How does an antibody grip a surface where exposed hydrophobic side chains, loop backbone and charged groups sit side by side? The first need covering, while the others need polar partners to replace the water they lose. That is the problem posed by our target, NrdH-redoxin from Bacillaceae.

The target sequence: MDKEITLYGSDSCIYCSRAKEWLEKHQLEFIYKDISDETNMKEFDGYNVFGVPLAVIENKETNEVTMLNGFSPNKYEKEFL

The starting antibody Fv: VH: EVQLQQSGAELVKPGASVKLSCTASGFTLTDYWVHWVKQRPEKGLEWIGRIPVKGGWVKYDPKFQDKATITADTSSNTAYLQLSSLTSEDTAVYYCAGGNDTGFKYWGQGTTLTVSS VL: DIQMTQSPASLSASVGETVTITCRASGNVDYDVAWYQQKQGKSPQLLVYNTDELADGVPSRFSGSGSGTQYSLKINSLQPEDFGSYYCQHAFYLPVTFGGGTKLEIK

Here is the predicted structure of the unmutated complex.
Amino acid sequence: MDKEITLYGSDSCIYCSRAKEWLEKHQLEFIYKDISDETNMKEFDGYNVFGVPLAVIENKETNEVTMLNGFSPNKYEKEFL
Amino acid sequence: EVQLQQSGAELVKPGASVKLSCTASGFTLTDYWVHWVKQRPEKGLEWIGRIPVKGGWVKYDPKFQDKATITADTSSNTAYLQLSSLTSEDTAVYYCAGGNDTGFKYWGQGTTLTVSS
Amino acid sequence: DIQMTQSPASLSASVGETVTITCRASGNVDYDVAWYQQKQGKSPQLLVYNTDELADGVPSRFSGSGSGTQYSLKINSLQPEDFGSYYCQHAFYLPVTFGGGTKLEIK
Repeated sequence: MDKEITLYGSDSCIYCSRAKEWLEKHQLEFIYKDISDETNMKEFDGYNVFGVPLAVIENKETNEVTMLNGFSPNKYEKEFL
Repeated sequence: EVQLQQSGAELVKPGASVKLSCTASGFTLTDYWVHWVKQRPEKGLEWIGRIPVKGGWVKYDPKFQDKATITADTSSNTAYLQLSSLTSEDTAVYYCAGGNDTGFKYWGQGTTLTVSS
Repeated sequence: DIQMTQSPASLSASVGETVTITCRASGNVDYDVAWYQQKQGKSPQLLVYNTDELADGVPSRFSGSGSGTQYSLKINSLQPEDFGSYYCQHAFYLPVTFGGGTKLEIK
């Protein structure tokens, strides 16, 4: 079942780098959106969440959206594995 | 290595304004987002808002939106909290805190504000 | 806004005892819960983030757990330096909110 993963982050954020590396290691496809870009920042701001990284996961069959704020291996394992 | 140094205690009269400062040093483990937190003994910890030091948008808890103004000066690596129209309800310790994960790893030492006639 | 209901508000315990402090969220916080210790006259210090991850330098006698809307901080074998105040916090949707605190006192 295919879900679309969008990861909002910044190159200067270590947890964002760890989240990106974790997804790549587990061969999960994702769209990376760097919030240094003004358009991405405005999209991110609209979610009204604590900070980065933010993983936005859309189920393409149901249109349900799940969000993971921050990064930890445990949090990502529970969602993706 | 990140340190947050806050300005000293303030004693002010009702109706005045005050501007508190928080200077960061020990640069750059991650994106540096500064949050402000109010503490009164009977109300515990209350989040006021945040400012990304590198960017322009500020978010506030709605209950502070007409009381607080958060700004930053990137050249001095300093964030500011301005509080206006002070009342006795504003008497508190104010902390700046740093983090862009789900917890505040770095805290300033706190600034005591006393509003008294 | 999501509220964090923390209990108990105060707790007396002896060195060597095990205590548990709980927080209930009024809405979805999706595992984004942190715990802080605050000594009198000092700033808060992070103990646990992401529900169960210990911050650097925090002794292993501290542990966090939870899921859904129910979260806990457990302190095994209390030490003299553990007495103080404890706060939970969620950090998912803004505004960030804290629990009301638990004052842990020596019996």

Every structure and outcome here is computed, and no binding has been measured. Binder residues carry HC or LC, for heavy or light chain, and unmarked residues are the target's. Numbering runs sequentially along each chain.

## Round 1: HC 30, LC 91

We begin with tyrosine in place of HC Thr30, which grazes Ser12 and Cys13, and threonine in place of LC Ala91, which touches Phe50 and hydrogen-bonds through its backbone to Asn69.

The pair is superior by the score and becomes the baseline. HC Tyr30 finds no steady partner, while LC Thr91 keeps Phe50 but loses Asn69. A new backbone bond between HC Asn100 and Val52 may contribute.

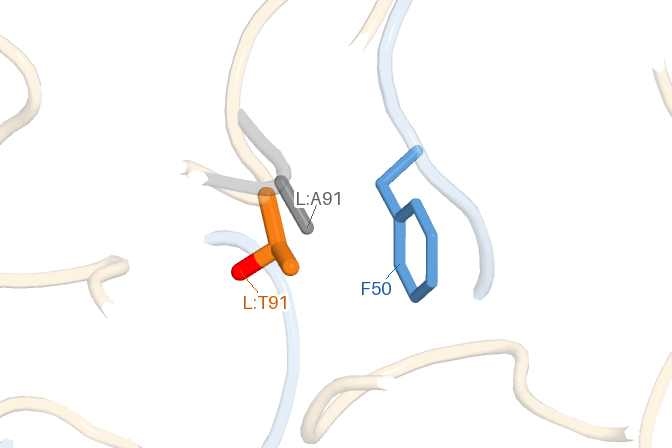
Threonine (orange) in place of LC Ala91 (gray), beside the target's Phe50 (blue). In every panel, a dashed line is a polar contact in that particular model; the text follows the consensus of the predictions, so the two can differ.

## Round 2: LC 92, 93

In CDR-L3, we try tyrosine in place of LC Phe92 and glycine in place of LC Tyr93. Both originals touch Met67; the first also bonds backbone to backbone with Phe50, and the second covers Val49.

This is expected to reduce affinity greatly, so the baseline stands. LC Tyr92 bonds to Asn69 instead, and LC Gly93 hardly reaches the target. Losing hydrophobic cover and the backbone pairing probably explains it.

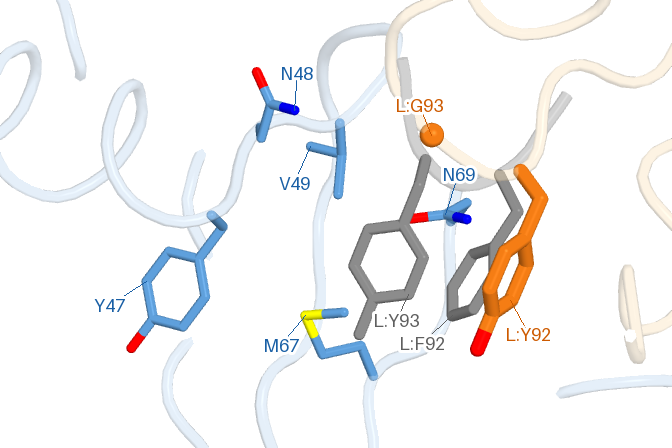
Tyrosine and glycine in place of LC Phe92 and LC Tyr93, near Val49, Met67 and Asn69.

## Round 3: HC 99, LC 52, 53

Valine goes in place of HC Gly99, which skims Phe50; alanine in place of LC Asp52, salt-bridged to Lys78; and serine in place of LC Glu53, hydrogen-bonded to Ser72.

The score is essentially level, and we keep the baseline. HC Val99 meets Phe50, but both CDR-L2 contacts vanish. Either they matter little, or gains offset losses.

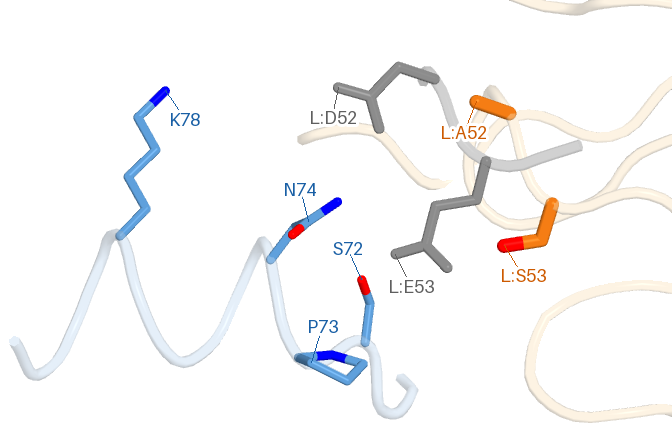
Alanine and serine in place of LC Asp52 and LC Glu53, near Ser72 and Lys78.

## Round 4: HC 31, LC 53

Next comes asparagine in place of HC Asp31, which brushes Ser12 and Cys13, with glycine in place of LC Glu53, the partner of Ser72.

Predicted affinity hardly moves, and neither is kept. HC Asn31 hydrogen-bonds to Ser12, while the Ser72 bond disappears again, suggesting it is dispensable.

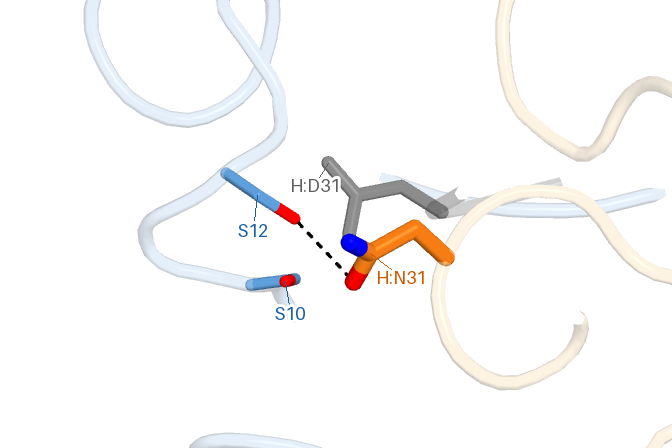
Asparagine in place of HC Asp31 near Ser10 and Ser12, with the old binder overlaid on the new pose.

## Round 5: HC 52, 101, LC 91

We put phenylalanine in place of both HC Pro52, which has no steady contact, and HC Asp101, which lies against Tyr15. Valine goes in place of LC Thr91, beside Phe50.

Together they are expected to enhance affinity, and all carry forward. HC Phe52 reaches Ile35 and Met41, HC Phe101 keeps Tyr15, and LC Val91 holds Phe50 while regaining the Asn69 bond. Better matching of nonpolar surfaces seems likely, though no single mutation can claim credit.

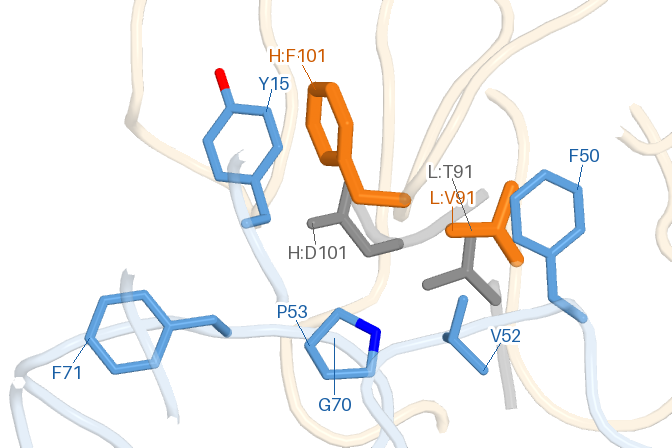
Phenylalanine in place of HC Asp101 and valine in place of LC Thr91, near Tyr15 and Phe50.

## Round 6: HC 99, 102, LC 32

Now take aspartate in place of HC Gly99, without a steady partner; asparagine in place of HC Thr102, loosely near Phe50, Asn69 and Gly70; and leucine in place of LC Asp32, bonded to Asn69 and Lys75.

By the score it is roughly a tie, so nothing is adopted. HC Asp99 grazes Phe50, HC Asn102 meets Tyr15, and LC Leu32 rests on Asn69. LC Asp30 takes over the Lys75 salt bridge, perhaps compensating.

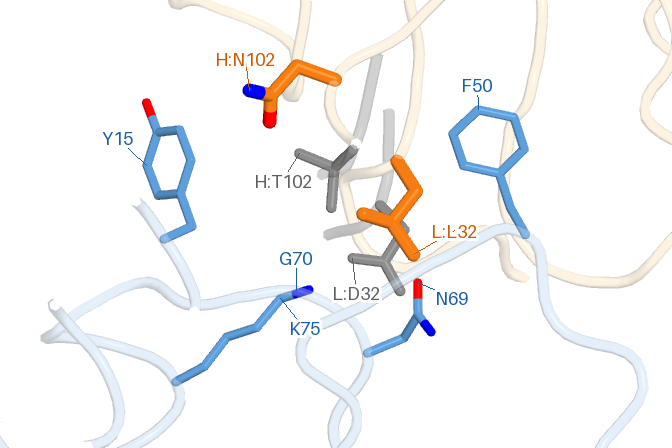
Leucine in place of LC Asp32 and asparagine in place of HC Thr102, near Tyr15, Asn69 and Lys75.

## Round 7: HC 100, 104, LC 32

Arginine goes in place of HC Asn100, against Cys13; tyrosine in place of HC Phe104, against Phe50; and serine in place of LC Asp32, partner to Asn69 and Lys75.

Expected affinity is about the same, and the baseline holds. The new residues keep Cys13, Phe50 and Asn69, and LC Asp30 again picks up Lys75, which may explain the tolerance.

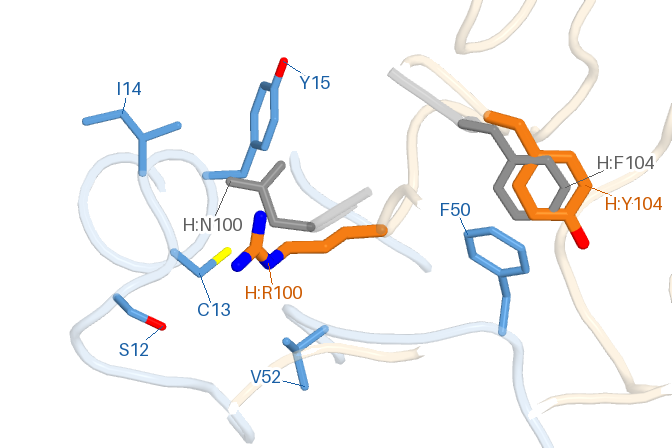
Arginine and tyrosine in place of HC Asn100 and HC Phe104, near Cys13 and Phe50.

## Round 8: HC 50, LC 91

We try tyrosine in place of HC Arg50, which hydrogen-bonds to the backbone of Val49 and Phe50, and leucine in place of LC Val91, which contacts Phe50 and Asn69.

The result is inferior by the score and is dropped. HC Tyr50 bonds only to Phe50, while LC Leu91 keeps both partners. Packing on Val52 and Met41 slips elsewhere, so the new shapes may disturb the fit.

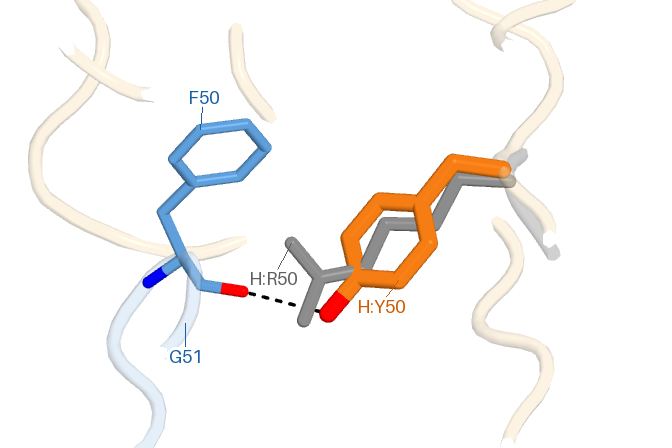
Tyrosine in place of HC Arg50 near Phe50 and Gly51, with the old binder overlaid on the new pose.

## Round 9: LC 50, 94

Aspartate goes in place of LC Asn50, bonded to the Phe71 backbone, and phenylalanine in place of LC Leu94, which lies along Asn48, Val49 and Phe50 with backbone bonds to Asn48.

These are expected to reduce affinity sharply, and we set them aside. LC Asp50 adds a salt bridge to Lys75, but LC Phe94 retains only packing on Asn48. The loosened hold on that loop is a plausible cause, though either mutation could be responsible.

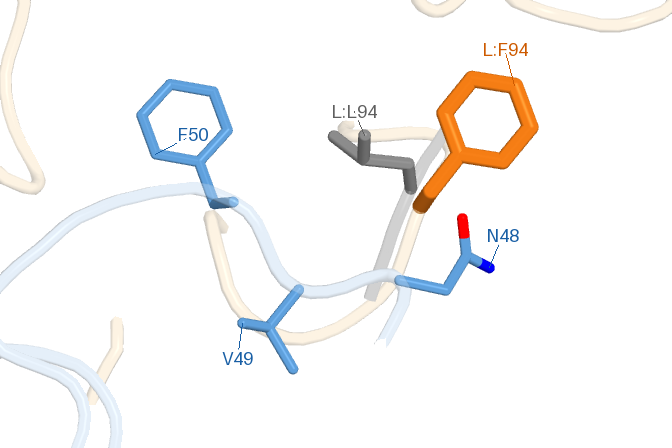
Phenylalanine in place of LC Leu94, beside Asn48, Val49 and Phe50.

## Round 10: HC 57, LC 49, 92

Here we have leucine in place of HC Trp57, which covers Met41, Lys42 and Asp45; asparagine in place of framework LC Tyr49, against Tyr15; and tryptophan in place of LC Phe92, contacting Phe50 and Asn69.

The score barely shifts, leaving the baseline alone. HC Leu57 keeps only Met41, and LC Asn49 still bonds to Tyr15. LC Trp92 adds Val49 and Met67, possibly balancing the lost packing.

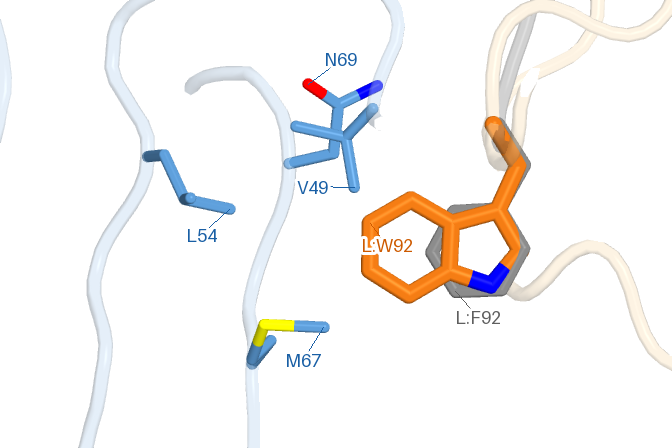
Tryptophan in place of LC Phe92, near Val49, Met67 and Asn69.

## Round 11: HC 32, 52

Consider phenylalanine in place of HC Tyr32, which touches Ser12, and tryptophan in place of HC Phe52, on Ile35 and Met41.

Predicted affinity is much the same, so neither stays. HC Phe32 releases Ser12, and HC Trp52 finds the same partners, so the larger ring apparently adds little.

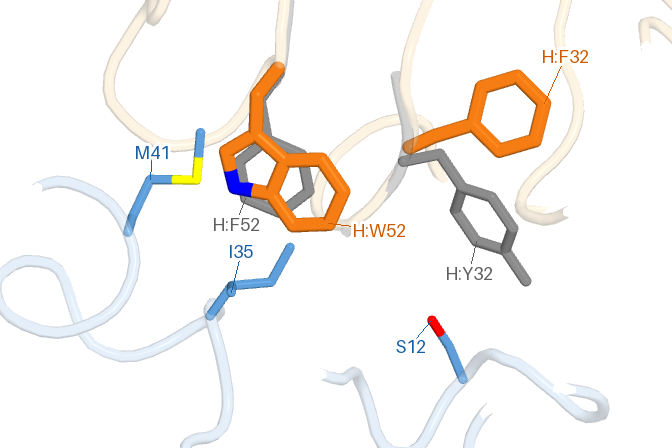
Phenylalanine and tryptophan in place of HC Tyr32 and HC Phe52, near Ser12, Ile35 and Met41.

## Round 12: HC 33, 55, LC 94

Phenylalanine goes in place of HC Trp33, which touches Ile35, Phe44, Gly51 and Val52, and leucine in place of HC Gly55, which lacks steady contact. We also revisit phenylalanine in place of LC Leu94, along Asn48 to Phe50.

By the score this set is superior, and it becomes the baseline. HC Phe33 settles on Ile35 and Met41, and HC Leu55 reaches Ser36, Glu38 and Met41, plausibly helping by covering more of that helix. This time LC Phe94 preserves all the leucine's contacts, so its fit seems to depend on context.

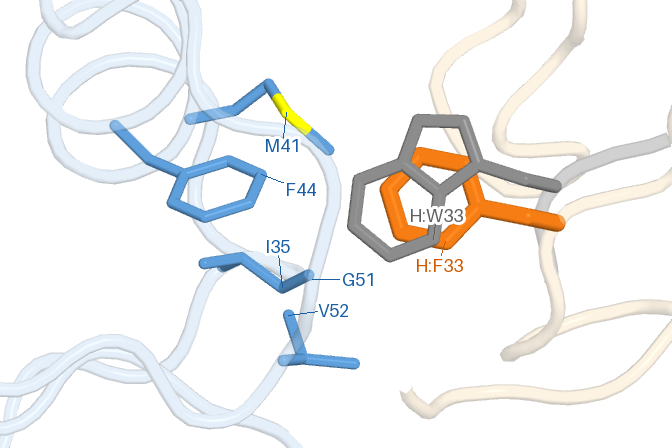
Phenylalanine in place of HC Trp33, near Ile35, Met41 and Phe44.

## Round 13: HC 57, LC 94

We put phenylalanine in place of HC Trp57, which spans the helix from Glu38 to Asp45 and hydrogen-bonds to the latter, and glutamine in place of LC Phe94, along Asn48 to Phe50.

The pair is expected to reduce affinity and is discarded. HC Phe57, lacking the indole nitrogen, loses Asp45, as does the HC Lys59 salt bridge. LC Gln94 adds hydrogen bonds to Asn48 and Val49, which may not repay the cost of shedding water.

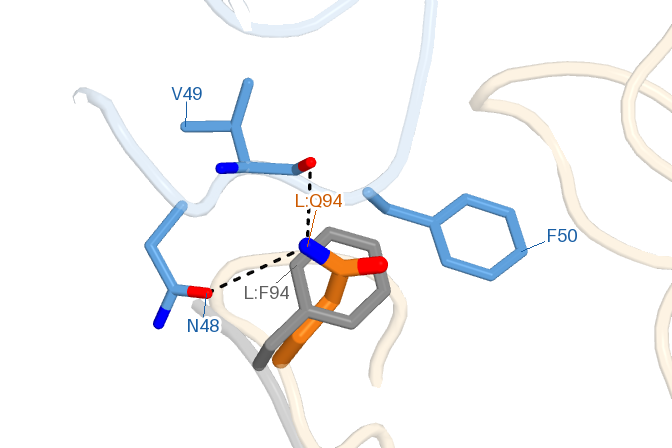
Glutamine in place of LC Phe94, beside Asn48, Val49 and Phe50.

## Round 14: HC 31, LC 53, 93

Alanine goes in place of HC Asp31, whose backbone bonds to Ser12; proline in place of LC Glu53, now only loosely near Ser72; and tryptophan in place of LC Tyr93, on Val49 and Met67.

This design is far inferior by the score, and the baseline remains. All three new residues merely brush the target. As in round 2, replacing LC Tyr93 accompanies lost packing on Val49 and Met67, making it a suspect.

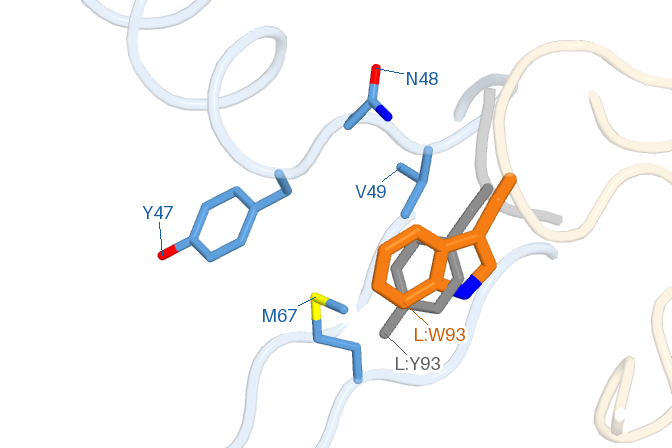
Tryptophan in place of LC Tyr93, near Asn48, Val49 and Met67.

## Round 15: HC 59, 102

Serine goes in place of both HC Lys59, which salt-bridges Asp45 and hydrogen-bonds to Asn48, and HC Thr102, now against Asn69.

The mutations are expected to reduce affinity greatly and are not kept. HC Ser59 manages only a hydrogen bond to Asp45, and HC Ser102 leaves Asn69. The lost charge pair may matter, as may the missing methyl group.

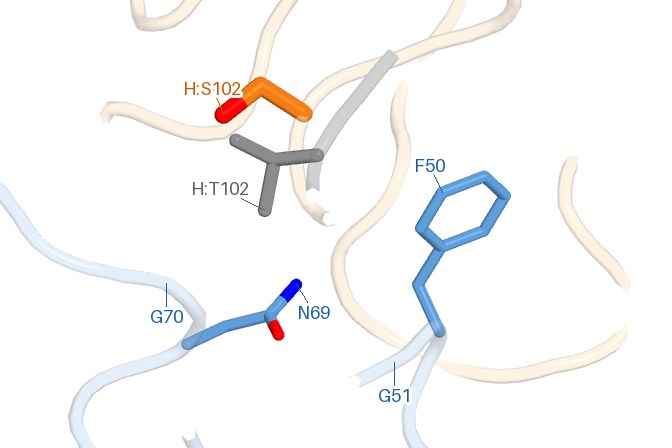
Serine in place of HC Thr102, near Phe50 and Asn69.

## What the target asks for

The best design combines rounds 1, 5 and 12 and is far superior to the start by the score. Its confidently predicted interface comes with HC Tyr30, HC Phe33, HC Phe52, HC Leu55, HC Phe101, LC Val91 and LC Phe94.

Its sequence: VH: EVQLQQSGAELVKPGASVKLSCTASGFTLYDYFVHWVKQRPEKGLEWIGRIFVKLGWVKYDPKFQDKATITADTSSNTAYLQLSSLTSEDTAVYYCAGGNFTGFKYWGQGTTLTVSS VL: DIQMTQSPASLSASVGETVTITCRASGNVDYDVAWYQQKQGKSPQLLVYNTDELADGVPSRFSGSGSGTQYSLKINSLQPEDFGSYYCQHVFYFPVTFGGGTKLEIK

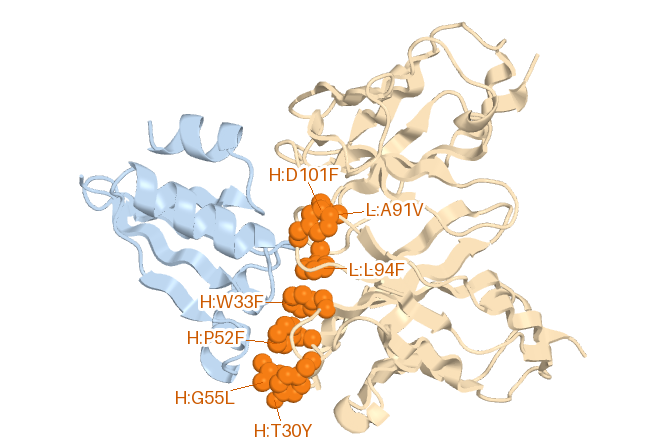
The final complex, with the target pale blue, the binder pale orange and side chains changed from the start as orange spheres.

Because mutations come in groups, lessons about single positions remain inferences. The predictions favor surrounding Phe50 with HC His35, HC Phe104 and nonpolar side chains at LC 91, 94 and 96, while CDR-L3 pairs with the backbone of Asn48 and Phe50. They favor aromatics at HC 33, 52 and 57 and leucine at HC 55 around Ile35 and Met41, plus a ring at HC 101 against Tyr15.

Among polar partners, they favor HC Arg50 at the Phe50 backbone, HC Lys59 at Asp45, and a CDR-L1 carboxylate near Lys75, while LC 53 appears flexible. They argue against glycine or tryptophan at LC 93, against shortening HC Lys59, and against gaining polar contacts at the expense of a snug fit along Asn48 to Phe50.